# Substitutions in an antibody Fv designed against an ArsR family regulator

Our target was an ArsR family transcriptional regulator from Pseudomonadota, or possibly one domain of it: MARNAPQIVALLKALSHEGRLAILCHLAEAERSVTELERLLGLRQAAVSQQLARLRADGLVQARRDGKAIHYSLVEGPARRLIAELYRTCCAVT

Our starting design was this antibody Fv: VH: QVQLQESGPGLVKPSQTLSLTCTVSAYSRRSYPPINWIRQHPGKGLEWIGYISSEGSARYNPSLKSRVTISRDTSKNQFSLKLSSVTAADTAVYYCARQISLDTLDSWGQGTTLTVSS VL: DIQMTQSPSSLSASVGDRVTITCRASQNIYDSLAWYQQKPGKVPKPLIYSADILQSGVPSRFSGSGSGTDFTLTISSLQPEDVATYFCHQWPNYRGTFGAGTKLELK

A model of the two together, with the target as the first chain:
Amino acid sequence: MARNAPQIVALLKALSHEGRLAILCHLAEAERSVTELERLLGLRQAAVSQQLARLRADGLVQARRDGKAIHYSLVEGPARRLIAELYRTCCAVT
Amino acid sequence: QVQLQESGPGLVKPSQTLSLTCTVSAYSRRSYPPINWIRQHPGKGLEWIGYISSEGSARYNPSLKSRVTISRDTSKNQFSLKLSSVTAADTAVYYCARQISLDTLDSWGQGTTLTVSS
Amino acid sequence: DIQMTQSPSSLSASVGDRVTITCRASQNIYDSLAWYQQKPGKVPKPLIYSADILQSGVPSRFSGSGSGTDFTLTISSLQPEDVATYFCHQWPNYRGTFGAGTKLELK
Repeated sequence: MARNAPQIVALLKALSHEGRLAILCHLAEAERSVTELERLLGLRQAAVSQQLARLRADGLVQARRDGKAIHYSLVEGPARRLIAELYRTCCAVT
Repeated sequence: QVQLQESGPGLVKPSQTLSLTCTVSAYSRRSYPPINWIRQHPGKGLEWIGYISSEGSARYNPSLKSRVTISRDTSKNQFSLKLSSVTAADTAVYYCARQISLDTLDSWGQGTTLTVSS
Repeated sequence: DIQMTQSPSSLSASVGDRVTITCRASQNIYDSLAWYQQKPGKVPKPLIYSADILQSGVPSRFSGSGSGTDFTLTISSLQPEDVATYFCHQWPNYRGTFGAGTKLELK
């Protein structure tokens, strides 16, 4: 049954970009700030922030304020489950 | 094959600061996984204390936040827990555990017993 | 804050019985719930993550179900080695909350 089809299509579109795939894999491991993602990805803040904005608009990530820092995490739901399995298959150290 | 080992003083006096160390071995990646601290009071359940992310950001149980600090030593494979102003209520077995995904603590240390007593 | 209410607190069952243990979250946590087993004198170990996915190496008699606020761990046919305390755990999205635990004993 494809009751979640719009959400799953958004996830698949997001995953078709290497930068967004990498962000989702890192977020599958832990909540992370933009600065942490810059370092992990080797990308500038503007590039990371642009991809995060797209992911947030698609309902895949959410932001949380922690004092002066903003941390990102995966939005709870069906897409998070698929990302977690993708992480275990393709991203995790076994 | 990742192994975690807690170490600490075993006994501390009330009002002192507890300091525990978690040593992580057999880890081959440059960044460390998120490390969580959990405690278990005698005959009771598990209480999450907090975690430190692979980049060194810590997040704490709100009930303990005013007294707890979790940090890491980047020159060693070590993570520390400091809990200030301890009382008998802080007597417990303290565990460190590795987080490998969003909701999985896959590897736990053996635990170290801390007793708070005069 | 998210509170996890786990029930029952203890339970006795016979070998071969179907056992169910429940957790209820104080707010919607979707499927962000894990189950842990702690055998007497041992450290906890993971059983299930994302509410219904078995951890590698966990026997198939264990299953998880639920979403939103109500979650269930089921042992389809209890074995003697399943004597343990079982904990649910909401993590890592907010404040890593464990349920109080369910102590499972043999009759």

The site combined an acidic stretch around E29, E31 and E36, interrupted by R32, with a loop carrying E76 and a helix displaying R80, R81 and R88. The heavy chain (HC) faced the acidic stretch and reached the helix with its third loop, while the light chain (LC) covered E76 and the helix. I will prefix antibody residues with HC or LC, numbered sequentially along each chain, and leave target residues unprefixed.

All the structures and binding changes here were computed, and none was measured in the lab.

## HC E55N

Let us begin with HC E55N, which diminished predicted binding. The glutamate, in CDR-H2, had formed a salt bridge with R32, although it also lay against the similarly charged E36. The asparagine candidate had no reliable pose, so I can only suggest that the salt bridge was worth more than the repulsion cost.

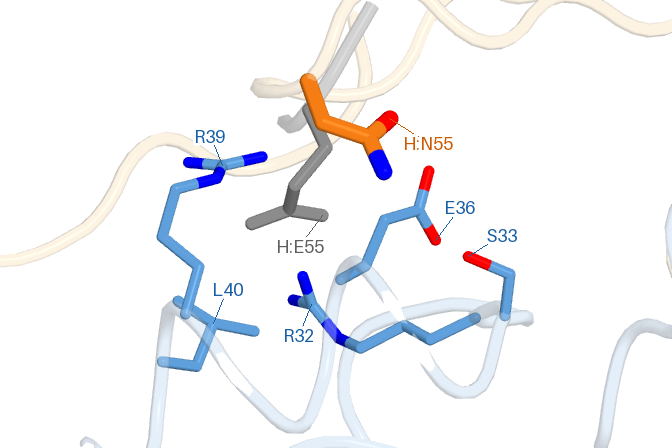
HC E55N laid onto the earlier pose near R32 and E36, with the old side chain gray, the new one orange and target residues blue. Here and below, any dashes link polar atoms that lie close in one sampled model; the text counts only contacts that most of the models share.

## HC I100L

The HC I100L candidate was predicted to perform on par with the best design so far, still the starting one. This CDR-H3 residue hydrogen-bonded to Y87 through its backbone both before and after, which probably explains why a similar side chain made little difference. We kept isoleucine.

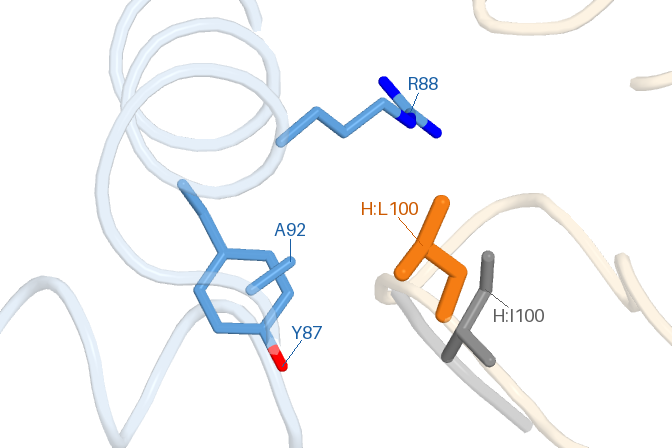
HC I100L with Y87, R88 and A92.

## LC P92V

For LC P92V, binding was expected to rise. The proline in CDR-L3 had made no lasting contact, whereas valine rested against E76. Across the interface, HC E55 moved away from E36 and gained a salt bridge with R39, while HC S54 lost its hydrogen bond to R32. Either the new packing or this repositioning may have helped. The candidate became the best design so far.

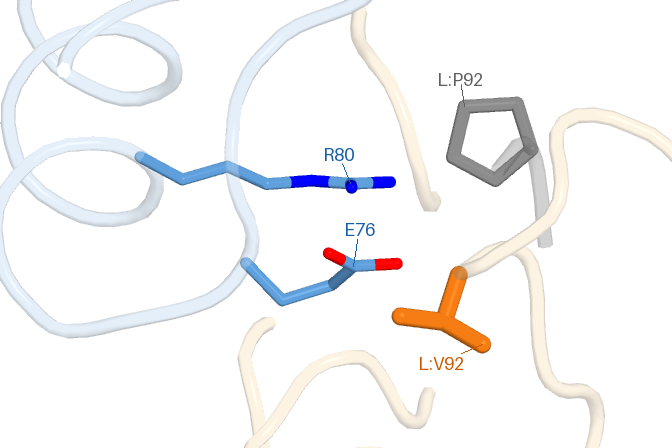
LC P92V with E76 and R80, the old binder laid onto the new pose.

## HC P33G

Predicted binding by the HC P33G candidate far surpassed that of the best design so far. Yet this CDR-H1 position only grazed the target, at Y87 and V93 before and at E29 and Y87 after.

So look at the neighboring loop. HC Y51 now hydrogen-bonded to the backbone of E29, and HC S54 bonded to E29 through both backbone and side chain, while the HC E55 bridge to R39 and the HC S57 bond to E36 disappeared. I infer that exchanging a rigid ring for flexible glycine let the heavy chain settle around E29. We carried it forward.

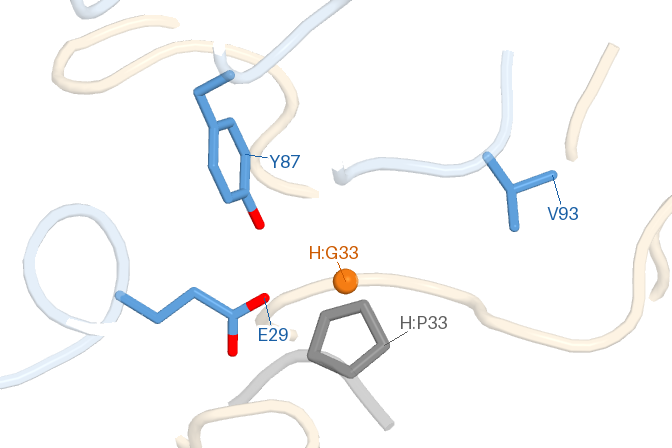
HC P33G with E29, Y87 and V93.

## HC S57H

HC S57H rendered the antibody a weaker binder in the prediction. The CDR-H2 serine had by now only brushed A30, R32 and E36. Histidine packed against A30, but HC E55 lost a hydrogen bond it had been making to H26. The larger ring may have nudged the loop out of place, and we kept serine.

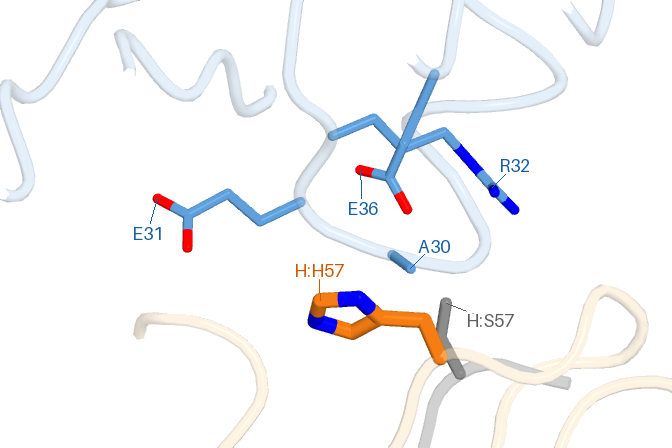
HC S57H with A30, E31, R32 and E36.

## HC S54E

With HC S54E, predicted binding suffered badly. Serine had hydrogen-bonded to E29. Glutamate gained a salt bridge with R32 but put its negative charge beside E29, and HC Y51 shifted its bond from the backbone of E29 to that of E31. Apparently a new salt bridge could not pay for disrupting the hold on E29. Serine stayed.

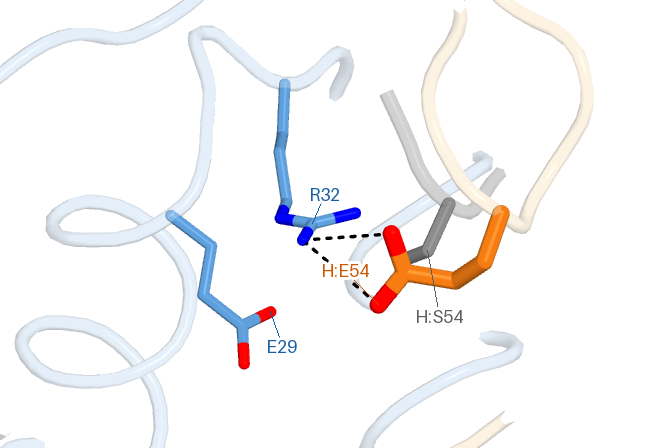
HC S54E with E29 and R32, the old binder laid onto the new pose.

## HC S57F

Next came HC S57F, and computed binding was diminished. Where serine had skimmed A30, R32 and E36, phenylalanine skimmed only E36. Contacts appeared elsewhere, including HC S101 with R88, but the HC Y51 and HC S54 bonds involving backbone at E29 went, as did the HC E55 bond to H26. Together with histidine, this suggested that bulky rings here disturb CDR-H2. We again kept serine.

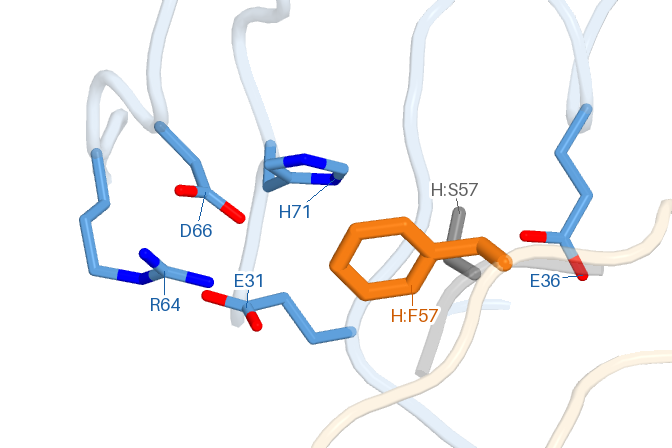
HC S57F with E31, E36 and R64, the old binder laid onto the new pose.

## LC S32D

Against the target, LC S32D was predicted to perform far worse than the best design so far. This CDR-L1 serine had hydrogen-bonded to both E76 and R80, as a neutral hydroxyl can between opposite charges. Aspartate formed a salt bridge with R80 but sat close to E76. That repulsion probably outweighed the gain, and we discarded the candidate.

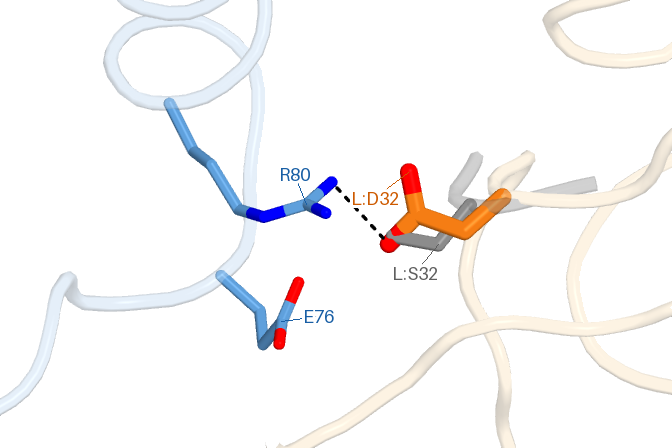
LC S32D with E76 and R80.

## HC R30E + HC D103L

For HC R30E + HC D103L, binding was expected to fall. In CDR-H1, the arginine had only just reached V93, and glutamate made no lasting contact. In CDR-H3, leucine gave up the aspartate's salt bridge with R80 and lay against A84, E85 and R88. HC Y51 also lost its bond to E29. Removing an acid from beside a basic helix was a plausible cost, but neither substitution was tested alone, and neither was kept.

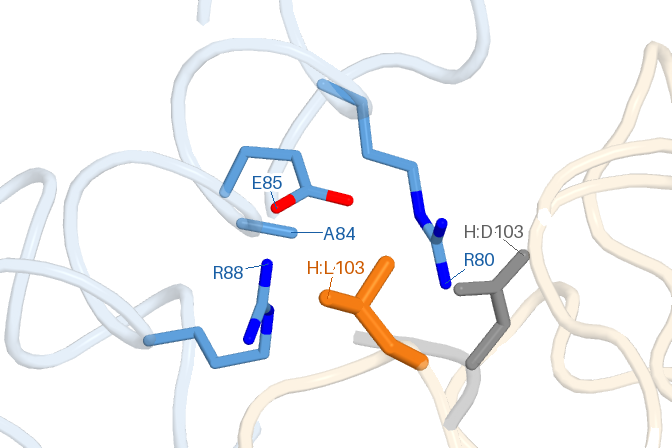
HC D103L with R80, A84, E85 and R88.

## LC S32T

Predicted binding by the LC S32T candidate resembled that of the best design so far. Threonine kept serine's hydrogen bond to R80 and lost the one to E76, while HC S101 gained a bond to R88. The E76 bond therefore looked dispensable, which supported repulsion as the trouble with aspartate. We stayed with serine.

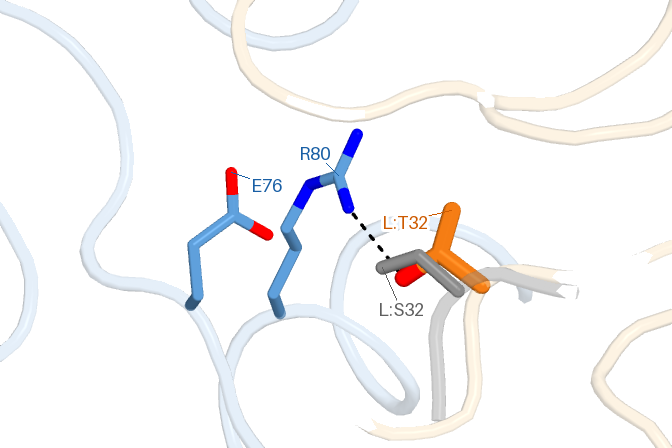
LC S32T with E76 and R80.

## LC W91H

LC W91H made the antibody much less potent in predicted binding. The CDR-L3 tryptophan had made only glancing contact with E76 and R80, and histidine only with R80, so direct contacts did not explain the drop. HC Y51, HC E55 and HC L102 all lost interactions, so perhaps the large ring had supported the surrounding loops. We retained it.

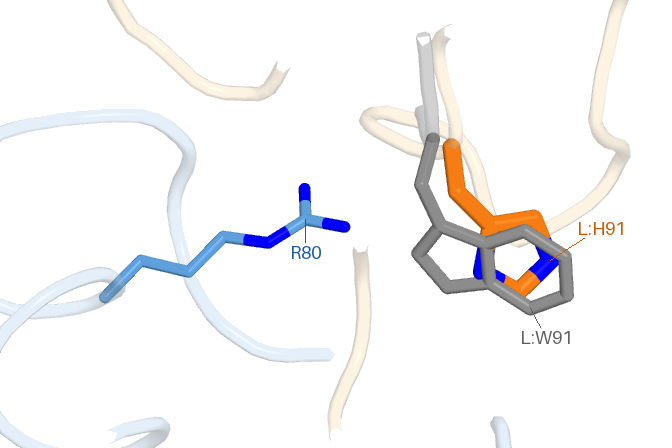
LC W91H with R80.

## HC E55V + LC N93Y

As for HC E55V + LC N93Y, predicted binding suffered severely. HC E55, though near E29, had bonded to H26, paired with R32 and packed against L40, while LC N93 in CDR-L3 had scarcely reached E76. No dependable pose emerged for the candidate. Losing the acid fitted the earlier HC E55N result, but the tyrosine could also have contributed. We kept neither.

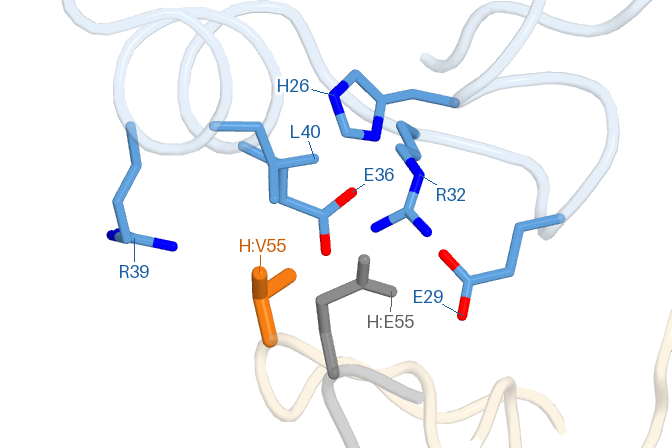
HC E55V with H26, E29, R32 and L40.

## HC Y51A

We then examined HC Y51A, which reduced modelled binding. The CDR-H2 tyrosine had hydrogen-bonded to the backbone of E29, and alanine made no lasting contact. HC R59 picked up a bond to that backbone but lost its salt bridge with E31. This rearrangement seemed a poor replacement for the tyrosine, which we kept.

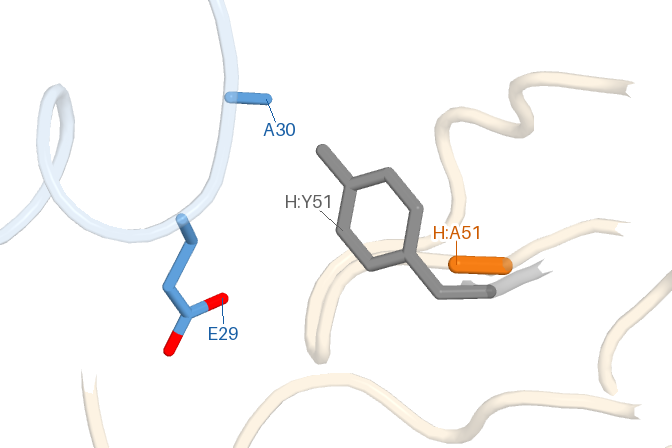
HC Y51A with E29 and A30.

## HC L102P + LC I53T

The HC L102P + LC I53T candidate was predicted to perform better than the best design so far. In CDR-H3, leucine had packed against A28, L74, R80 and A84. Proline retained only A28 and A84, but its neighbors HC S101 and HC T104 gained hydrogen bonds to R88. In CDR-L2, threonine turned isoleucine's packing against R81 into a hydrogen bond.

Proline may have stiffened the loop, and a hydroxyl suits an arginine, but we could not divide the credit. Both were carried forward.

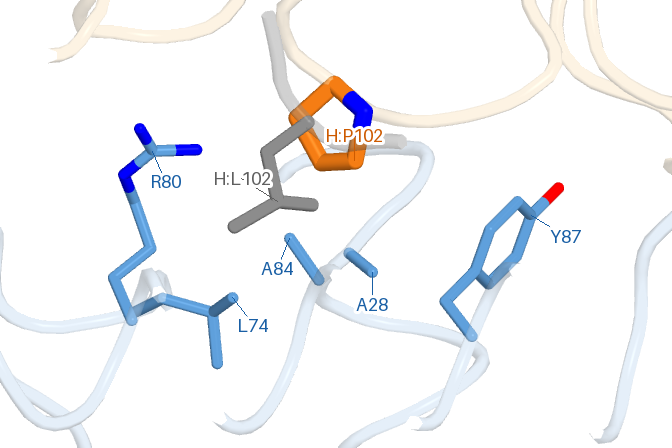
HC L102P with A28, L74, R80 and A84.

## HC S31L

For HC S31L, binding was expected to hold. The CDR-H1 serine had been at the fringe, just reaching V93, and leucine found no stable partner. With nothing else changing at the interface, the extra hydrophobic surface apparently went unused. Serine remained.

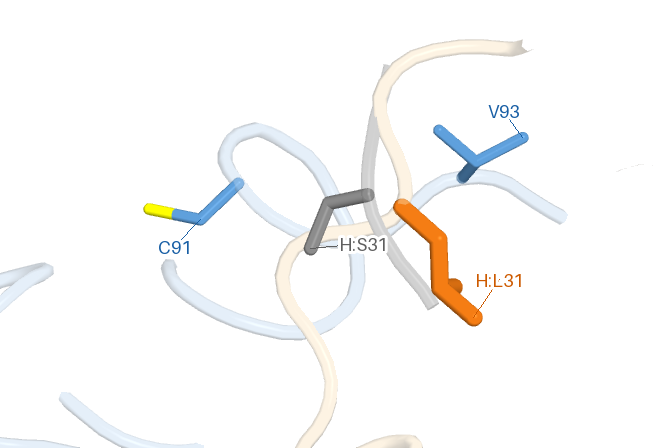
HC S31L with C91 and V93.

## HC S28K + HC P34L

Predicted binding by HC S28K + HC P34L trailed far behind that of the best design so far. Both lay in CDR-H1. HC position 28 had no lasting contact as serine or lysine, while leucine extended the proline's packing on E29 to A30. HC Y51 lost its bond to E29, and HC R59 switched from E31 to E36. The leucine may have displaced CDR-H2, though I cannot exclude an effect of the lysine. We dropped both.

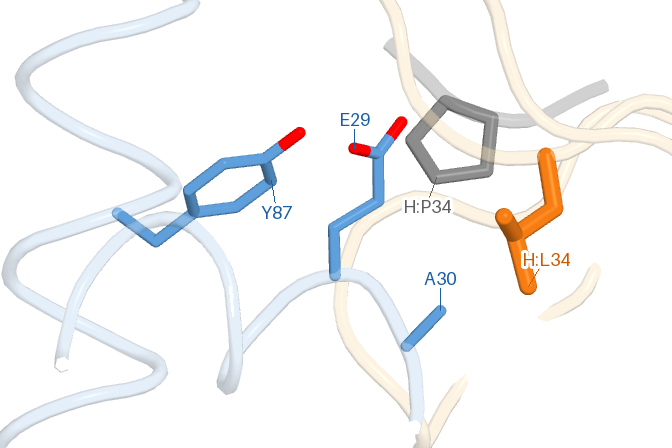
HC P34L with E29, A30 and Y87.

## HC Y51Q + HC R59Y

HC Y51Q + HC R59Y left the antibody a weaker predicted binder. Glutamine preserved the hydrogen bond to the backbone of E29 but lost the aromatic packing on that residue. At HC position 59, also in CDR-H2, tyrosine packed against A30, removing both the salt bridge with E31 and an unfavorable approach to R64. LC contacts around E76 and R80 shifted too. The lost ring, the lost bridge or both could have been responsible, and neither substitution was kept.

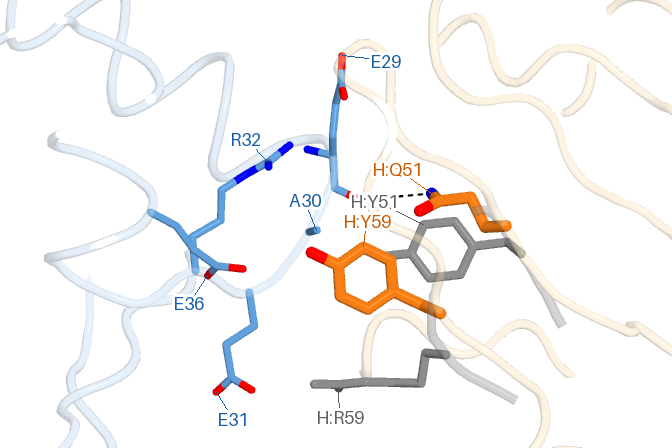
HC Y51Q + HC R59Y with E29, A30 and E31.

## LC Y94H

With LC Y94H, computed binding suffered greatly. This CDR-L3 tyrosine had hydrogen-bonded to the backbones of L27 and L74 while nestling against L27, E29, A30, E31 and S73. Histidine retained only the packing on A30 and E31, and HC contacts with E29, A84 and R88 were lost as well. The shorter side chain presumably could not reach the backbone groups that held tyrosine's hydroxyl. We kept tyrosine.

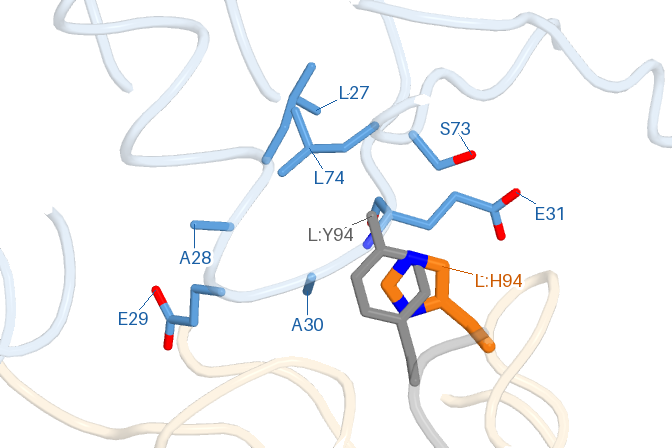
LC Y94H with L27, E29, A30, E31, S73 and L74.

## The resulting design

The overall best carried HC P33G + HC L102P + LC I53T + LC P92V. Its predicted binding was far better than at the start, with moderate confidence in the modelled interface.

Here is its sequence: VH: QVQLQESGPGLVKPSQTLSLTCTVSAYSRRSYGPINWIRQHPGKGLEWIGYISSEGSARYNPSLKSRVTISRDTSKNQFSLKLSSVTAADTAVYYCARQISPDTLDSWGQGTTLTVSS VL: DIQMTQSPSSLSASVGDRVTITCRASQNIYDSLAWYQQKPGKVPKPLIYSADTLQSGVPSRFSGSGSGTDFTLTISSLQPEDVATYFCHQWVNYRGTFGAGTKLELK

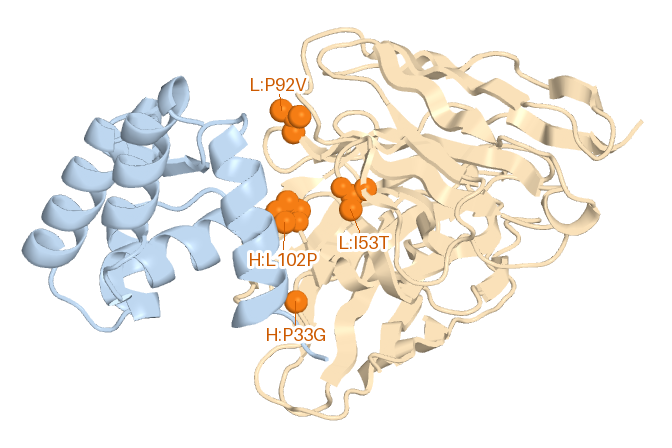
The whole final complex, with the target pale blue, the binder pale orange and side chains that differ from the start as orange spheres.

## What this target wanted from a binder

The predictions favored a tyrosine at LC 94, long enough to reach the backbones of L27 and L74. Around E29, they favored tyrosine at HC 51 and a small, neutral hydrogen-bonding serine at HC 54, with glycine at HC 33 apparently letting them engage. An acid at HC 55 suited R32, and HC R59 paired with E31, though it was never changed alone.

Along the basic helix, the favored design offered acids and hydroxyls. LC D31, LC D52 and LC T53 met R81, while HC S101, HC D103 and HC T104 met R88. Compact nonpolar residues sat at HC 102, against A28 and A84, and at LC 92, against E76. Between E76 and R80, either serine or threonine served at LC 32.

The predictions argued against bulky rings at HC 57 and against trading LC W91 for histidine, even though both positions hardly touched the target. They also disfavored acids at HC 54 and LC 32, where reaching a target arginine meant crowding a target glutamate.